# Designing a minibinder for RNA 2',3'-cyclic phosphodiesterase

The target is RNA 2',3'-cyclic phosphodiesterase from unclassified Elusimicrobiota.

Target sequence: MRLFVAVNISEDSKEKIFNIQTEFKRSSADVKWVEKENLHLTLKFLGEVAEDKLDSVKERIKQSFSGIKRFEICFEYTGAFPTEKFPKVLWIGISKGTVELKDISQKLENSLEELGFEKEKREFSAHLTIGRFRSNFGKEKLFDRIKKKQIEKITENIKSVFLMKSTLTPKGPIYNVIEEFQLEF

Starting binder sequence: MTKIERKALRLAEEFLSANGVGDDEIMDLDGDIVYLSGDDDYDILAESDNFELIKSVKDEDLNIATFRLKQ

Folding the sequences together gives this model.
């Protein structure tokens, strides 16, 4: 099974982000836009996981979040990896909740390492991917629109973490929730 | 393409090829900066004496690594 751990966002926030994507689409940039239903913030990719390890993975994720309280995040600005000059990924960044997300990410890395999942060496980068560039066509108009259109702050109360399954199809990925892990009040 | 960009390209391609990294990567050059993106783990280029790793990110299956050519 292809698995990852994520924070989901509310339907209201997905709609707001979809409206932002619709404005950016007017640039005609050559971007594969993430479908509204697939919008999420990834905490850790697990890759291919044997089905007989699934219960152990769930238990370690549950332990990682023990005692962690619900917290607020704010989506506030747009960025690109690696750079706007040669963009590959377009994303929305967060202005609040980065400390909490980083802490959760670190606990997840430590707990899953004990099951043999390699620790991520890269610094955790809290971001929500909204599109992936196919080419550089139209990128200048896109980034001009981004500069002129300051996105309205989007606030989320993070109540849960999710174990997600990714299934690749010819029409794109399908994501299914395997388990929800509620954070404390 | 500048002289330093041609040097960076040559050295990066030589090292990646010598170490069995695939040839499907997209490489972009900006002076002494090299951007690599694709399906492989490009962080191995940091083991070259010629390059310093600046940043490495992963977005699903896409690996993106940024290097500076050392003087």
């Amino acid at each position: 099974m292809r698995l990852f751990v994520a924070v989901n966002i509310s339907e209201d926030s997905k709609e707001k982000i979809f409206n932002i994507q619709t404005e950016f689409k007017r640039s005609s940039a050559d971007v594969k836009w993430v479908e509204k239903e697939n919008l999420h913030l990834t905490l850790k990719f697990l890759g291919e996981v044997a089905e007989d390890k699934l219960d152990s993975v769930k238990e370690r994720i549950k332990q990682s979040f023990s005692g962690i309280k619900r917290f607020e995040i704010c989506f506030e600005y747009t960025g690109a990896f690696p750079t706007e000059k040669f963009p590959k990924v377009l994303w929305i960044g967060i202005s609040k909740g980065t400390v909490e997300l980083k802490d959760i990410s670190q606990k997840l890395e430590n707990s899953l390492e004990e099951l043999g999942f390699e620790k991520e060496k890269r610094e955790f980068s809290a971001h929500l991917t909204i599109g992936r560039f196919r080419s550089n066509f139209g990128k200048e108009k896109l980034f001009d629109r981004i500069k002129k259109k300051q996105i309205e702050k989007i606030t989320e109360n993070i109540k849960s973490v999710f174990l997600m399954k990714s299934t690749l199809t010819p029409k794109g990925p399908i994501y299914n929730v395997i388990e929800e892990f509620q954070l404390e009040f | 393409m500048t002289k330093i960009e041609r040097k960076a390209l040559r050295l990066a391609e030589e090292f990646l090829s010598a170490n069995g990294v695939g040839d499907d990567e997209i490489m972009d050059l900006d002076g002494d900066i090299v951007y690599l993106s694709g399906d492989d783990d490009y962080d191995i280029l940091a083991e070259s004496d010629n390059f310093e790793l600046i940043k490495s990110v992963k977005d699903e299956d896409l690996n993106i690594a940024t290097f500076r050519l050392k003087q």

Every structure and outcome here is a computer prediction, and none has been checked by experiment.

## D59F

The binder's D59, on strand 3, lies against the target's V89 and T129, hydrogen-bonds to H127 and T129, and forms a salt bridge with R132. Is D59F predicted to bind better than the starting design?

No, it is a large step backward, and the model cannot place the binder on the target with confidence. Phenylalanine is bulky and can supply neither the hydrogen bonds nor the charge, so it probably suits this polar site poorly.

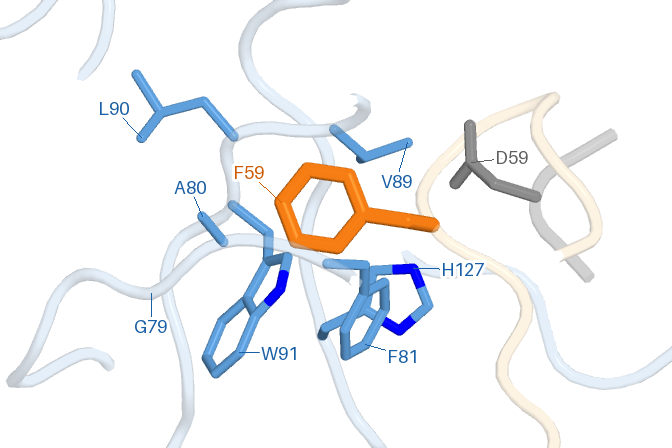
D59F laid onto the earlier design's pose near target F81, V89 and H127, with the old side chain gray, the new one orange and target residues blue. The close-ups each come from a single predicted structure, whose polar contacts are dashed; the description keeps to bonds found in a majority of the models.

## E60I

Next door, in a binder loop, E60 forms a salt bridge with the target's R132 and a hydrogen bond with Y175. Does E60I hurt predicted binding?

Yes, badly, and no reliable pose emerges. Isoleucine puts a branched hydrocarbon among polar target groups, which suggests that this spot needs a side chain able to pair with them.

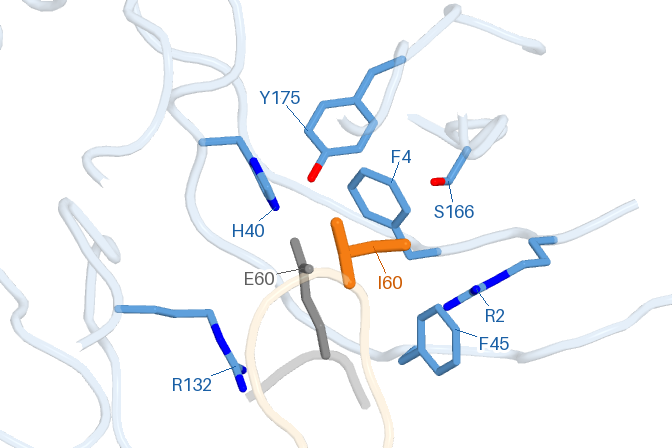
E60I, with target residues including H40, F45, R132 and Y175.

## S37N

On binder strand 2, S37 rests against the target's K88. Does modelled binding go up, down or stay flat after S37N?

It goes far down, leaving the binder's position uncertain. Asparagine is polar like serine but larger, so crowding is one possibility, though there are no dependable contacts to check that against.

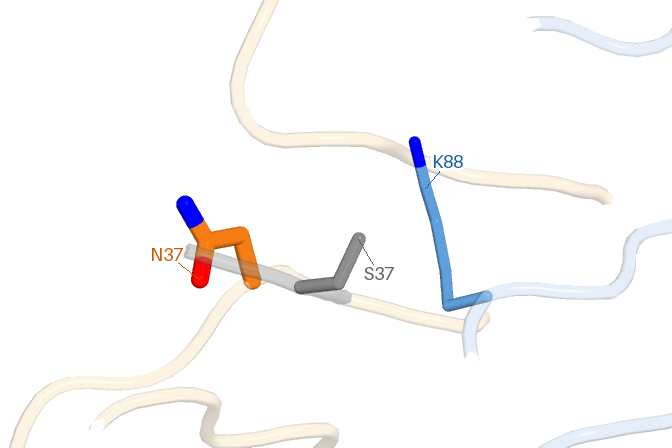
S37N beside target K88.

## Y35M

Also on strand 2, the binder's Y35 packs against P82, T83 and F86 in a target loop. Is this methionine candidate an improvement in predicted binding?

No, it falls far behind and has no trustworthy pose. A flexible methionine may be a poor substitute for a flat, rigid ring against proline and phenylalanine. The starting design remains the running best.

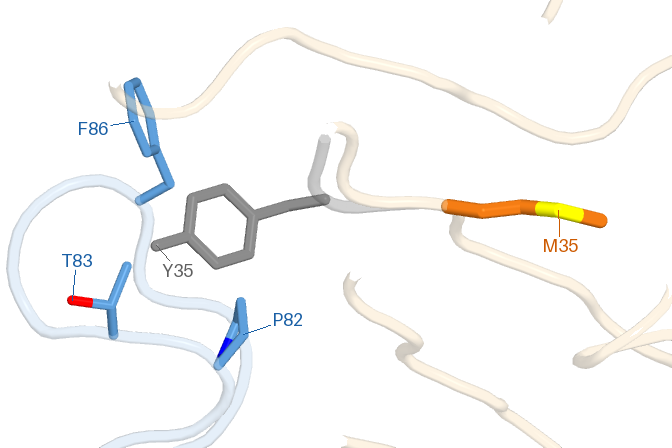
Y35M laid onto the earlier design's pose, with target P82, T83 and F86.

## I26S

The binder's I26, on strand 1, only grazes the target's K88. Does I26S harm computed binding?

No, it helps. The serine hydrogen-bonds to K88, so a likely explanation is that a hydroxyl makes a better partner for the lysine than a hydrocarbon does. I26S is carried forward into the running best.

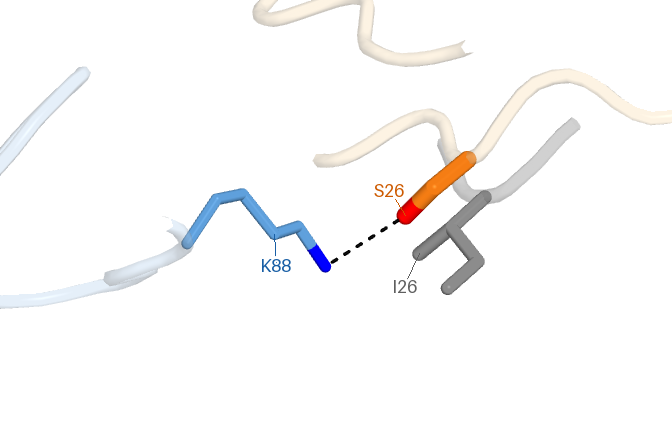
I26S beside target K88.

## D28E

Further along strand 1, the binder's D28 packs against the target's F86 and forms a salt bridge with K88. Up, down or flat: where does predicted binding go after D28E?

Down. Glutamate still touches F86, but the salt bridge is gone. Since the charge is the same, the extra methylene probably carries the carboxylate out of position for K88. D28 stays.

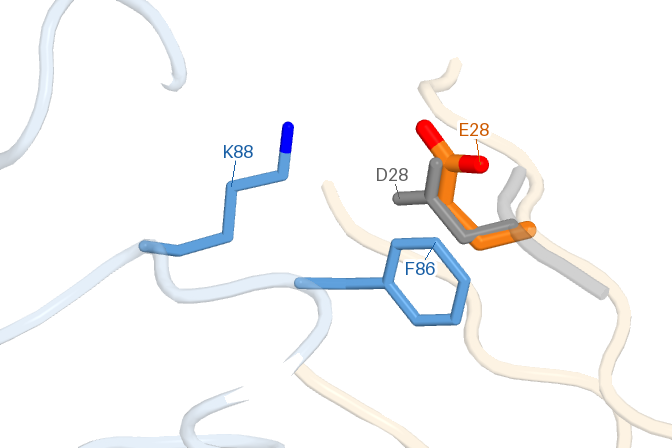
D28E with target F86 and K88.

## K58R

On binder strand 3, K58 lies against the target's R122. Does K58R improve on the running best in modelled binding?

Yes, it is an improvement. The arginine forms a salt bridge with the target's E120, although its positive charge also sits close to R122. The new pairing may contribute, or lysine may simply fit this spot less well. K58R joins I26S in the running best.

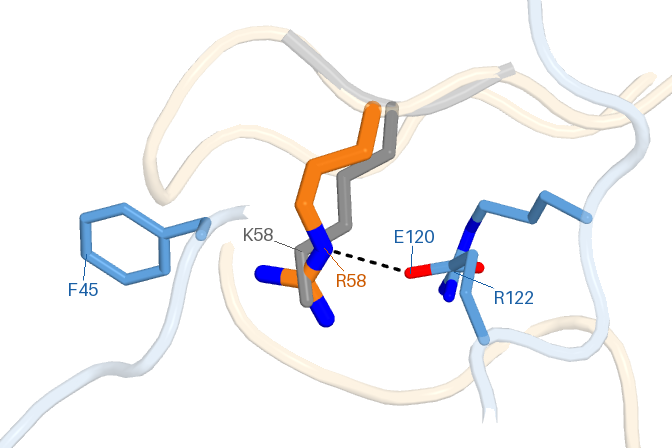
K58R with target F45, E120 and R122.

## D28N

This candidate puts an amide in place of the binder's D28, the acid that touches target F86 and pairs with K88. Is D28N expected to hurt binding?

Yes, severely. Asparagine keeps the F86 contact and roughly the same shape, but it has no charge for a salt bridge. Taken with D28E, this suggests that position 28 needs both a negative charge and aspartate's short reach.

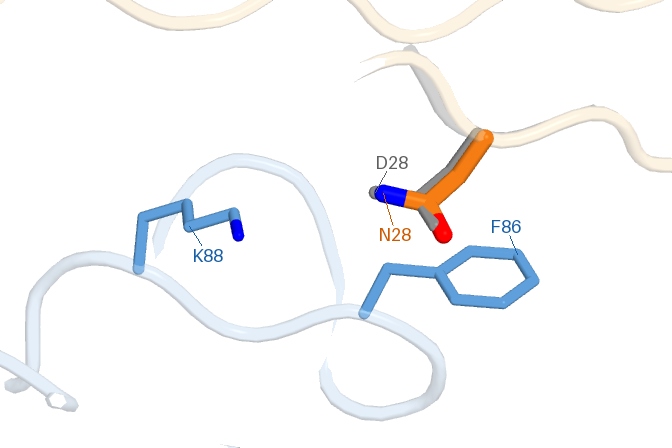
D28N with target F86 and K88.

## R58L

The binder's R58 pairs with the target's E120 while sitting near the like-charged R122. Is computed binding up, down or flat after R58L?

Flat. Leucine packs against R122, giving up both the salt bridge and the like-charge encounter. Elsewhere, binder D30 gains contact with target F86, while binder D41 loses its salt bridge to R122, S56 its hydrogen bond to R122, and D59 its packing on T129.

These gains and losses may cancel. The E120 salt bridge appears dispensable, so it may not be the whole reason arginine beats lysine. The running best keeps R58.

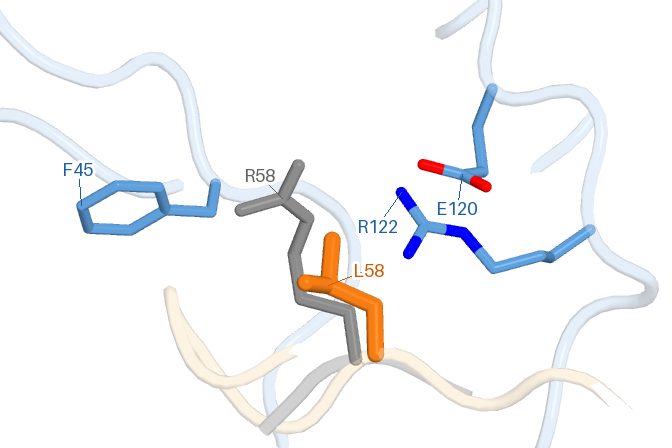
R58L with target F45, E120 and R122.

## E60D

This mutation shortens the binder's E60, which pairs with target R132 and hydrogen-bonds to Y175. Is E60D predicted to bind better than the running best?

Yes, it is a step forward. Aspartate leaves both old partners, hydrogen-bonds to the target's H40 and T42, and packs against F45. Its binder neighbors pick up R132, D61 through a salt bridge and D59 through a backbone hydrogen bond. Binder D30 also gains contact with F86, while S37 loses touch with K88.

The shorter acid seems to let the whole loop settle into a better polar network, something isoleucine could not offer. E60D is carried forward.

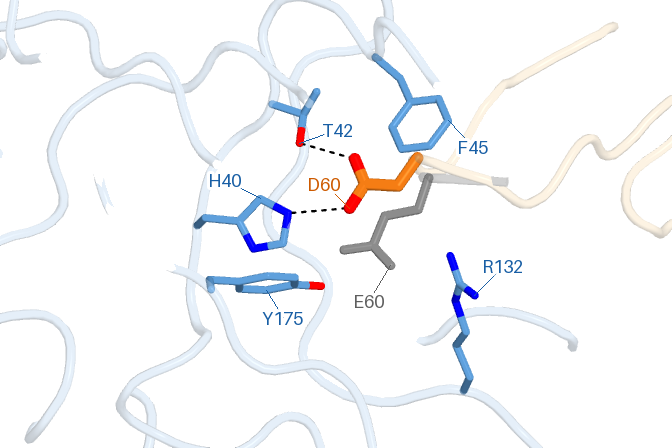
E60D with target H40, T42, F45, R132 and Y175.

## D59E

The binder's D59 now touches target V89 and T129, hydrogen-bonds to H127 and T129, and holds R132 by both a salt bridge and a backbone hydrogen bond. Does lengthening it with D59E hurt modelled binding?

Yes, a great deal. Glutamate keeps the side-chain contacts but loses the backbone bond to R132. Binder D60 lets go of H40 and pairs with R132, and D30 leaves F86. Binder S37 regains K88, and R58 packs against R122 without the close approach of charges.

Fitting a longer side chain into the same site probably displaces the backbone and the adjoining loop. D59 stays.

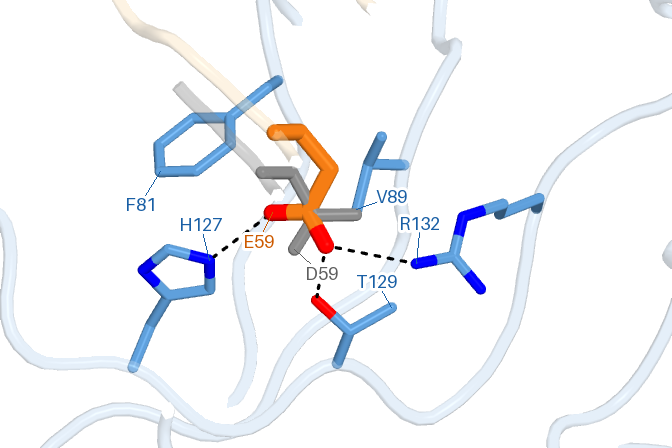
D59E with target F81, V89, H127, T129 and R132.

## I64Y

On binder strand 4, I64 packs against the target's F81 and P82. Up, down or flat: what is the prediction for binding after I64Y?

Sharply down. Tyrosine keeps those contacts and reaches K88 and V89 as well, and binder D43 gains a salt bridge with R122. However, binder D59 no longer packs against V89 or T129, and D30 loses F86. The large ring probably crowds D59 out of its close fit, at a cost the added contacts do not repay.

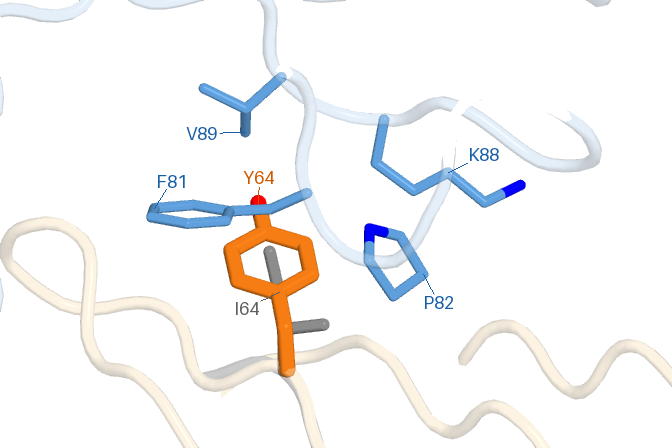
I64Y with target F81, P82, K88 and V89.

## D59R

This mutation reverses the charge of the binder's D59, which sits among target V89, H127, T129 and R132. Does D59R improve on the running best in predicted binding?

No, it is a major setback, with no dependable bound arrangement. Arginine likely repels R132 and is too long for a site where even glutamate fares poorly.

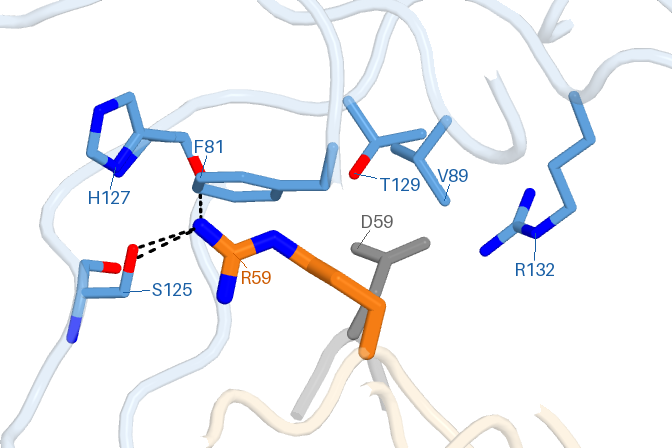
D59R with target residues including V89, H127, T129 and R132.

## V57I

The binder's V57, on strand 3, rests against the target's F81. Does V57I hurt computed binding?

No, it is essentially unchanged. Isoleucine makes the same contact with F81, and its extra carbon finds no new partner. Either branched hydrophobic side chain seems adequate, and the running best keeps valine.

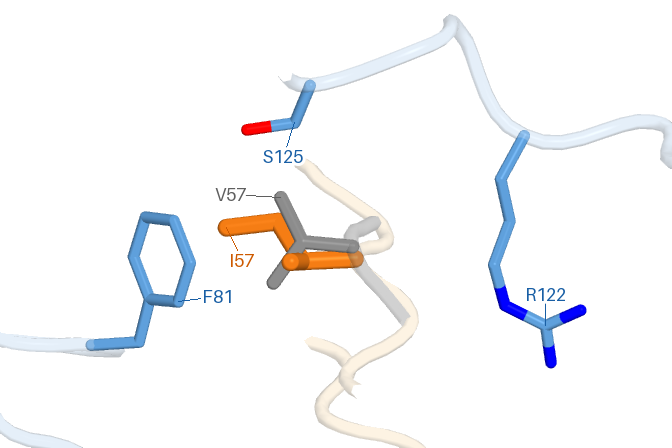
V57I with target F81, R122 and S125.

## Y35H

This candidate puts histidine in place of the binder's Y35, which covers target P82, T83 and F86. Does predicted binding rise, fall or stay flat after Y35H?

It stays flat. Histidine loses T83 but still packs against P82 and F86. Alongside the methionine result, obtained on the starting design, this suggests that a flat aromatic ring matters more than tyrosine's full size or its hydroxyl. Y35 is retained.

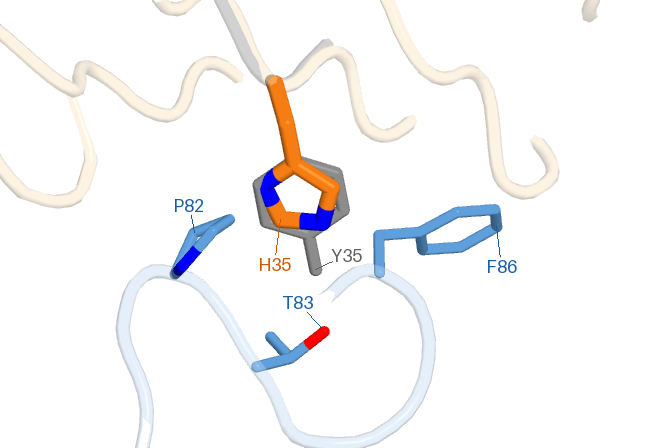
Y35H with target P82, T83 and F86.

## D40E

The binder's D40 sits in a loop and has no lasting contact with the target. Is D40E an improvement in modelled binding?

No, it is on par with the running best. The longer glutamate only brushes the target's R122, probably too lightly to matter. The mutation is not kept.

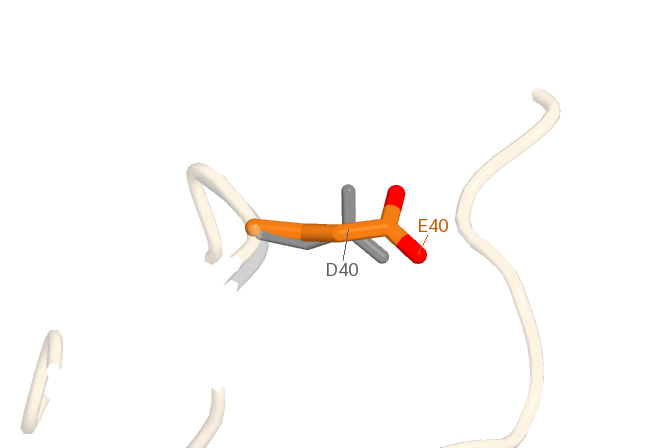
D40E, with no target residue close enough to be drawn.

## D43E

On binder helix 2, D43 makes only glancing contact with the target's R122. Is D43E expected to harm binding?

No, it stays about the same, even though glutamate reaches R122 and forms a salt bridge. The contacts alone do not explain the lack of gain, although R122 already has other binder partners and another may add little. D43 stays.

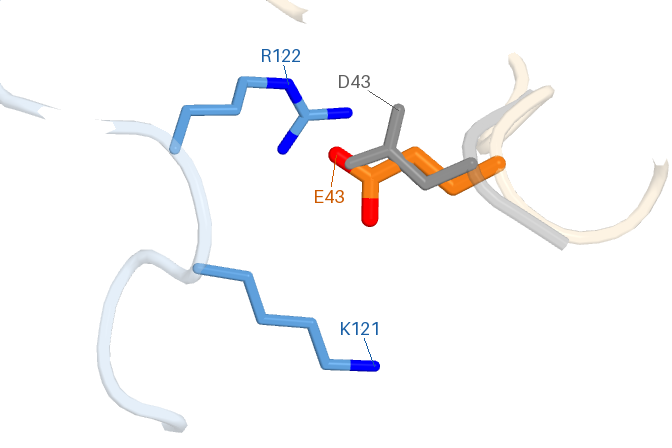
D43E with target K121 and R122.

## D59N

This mutation neutralizes the binder's D59, which packs against target V89 and T129, hydrogen-bonds to H127 and T129, and binds R132 through its charge and its backbone. Is computed binding up, down or flat after D59N?

Far down. Asparagine still touches V89 and hydrogen-bonds to H127, T129 and R132, but the salt bridge, the backbone bond and the packing on T129 disappear. Binder D60 turns from H40 and T42 to pair with R132, and D61 loses its own salt bridge to that arginine.

A similar shape is apparently not enough. The charge at position 59 probably helps organize the neighboring loop as well.

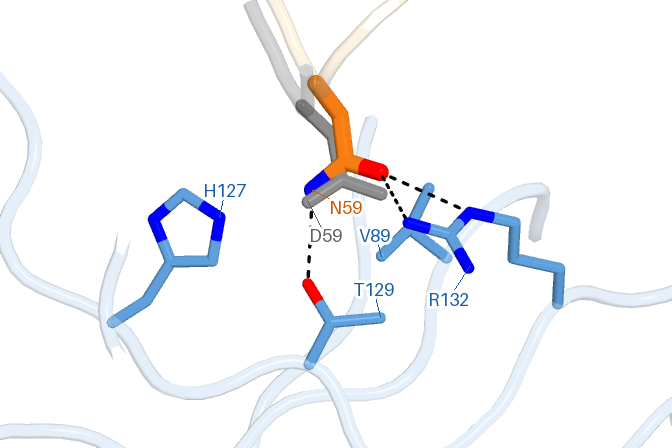
D59N with target V89, H127, T129 and R132.

## Which design comes out best?

The best design carries I26S, K58R and E60D. It is predicted to bind far better than the starting design, and its interface is modelled with confidence.

Final binder sequence: MTKIERKALRLAEEFLSANGVGDDESMDLDGDIVYLSGDDDYDILAESDNFELIKSVRDDDLNIATFRLKQ

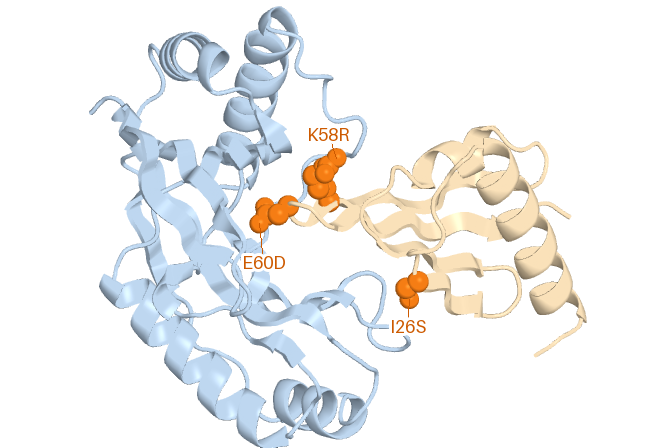
The whole final complex, with the target pale blue, the binder pale orange and the side chains that differ from the start as orange spheres.

## What does this target want from a binder?

The predictions favor short acids in precise places. Binder D59 is central, fitting against target V89, H127, T129 and R132, and longer, neutral, aromatic and positive replacements all fare much worse. Aspartate is also preferred at binder position 60, where it meets H40, T42 and F45, while neighboring D61 pairs with the target's R2 and R132.

Around the target's K88, the predictions favor aspartate at binder position 28 for a salt bridge and serine at 26 for a hydrogen bond, with a small serine kept at 37. Binder D30 pairs with nearby K85.

The target's F81, P82 and F86 suit closely fitting side chains: an aromatic ring at binder position 35, valine or isoleucine at 57, and isoleucine rather than tyrosine at 64. Near target E120 and R122, arginine and leucine serve about equally at binder position 58, and lengthening the acids at 40 or 43 makes little difference.

The changes to avoid, according to the predictions, are lengthening or neutralizing D28 and D59, putting a hydrocarbon at 60, removing the ring at 35, and adding bulk at 37 or 64. A new contact is of little use if it disturbs the fit around D59.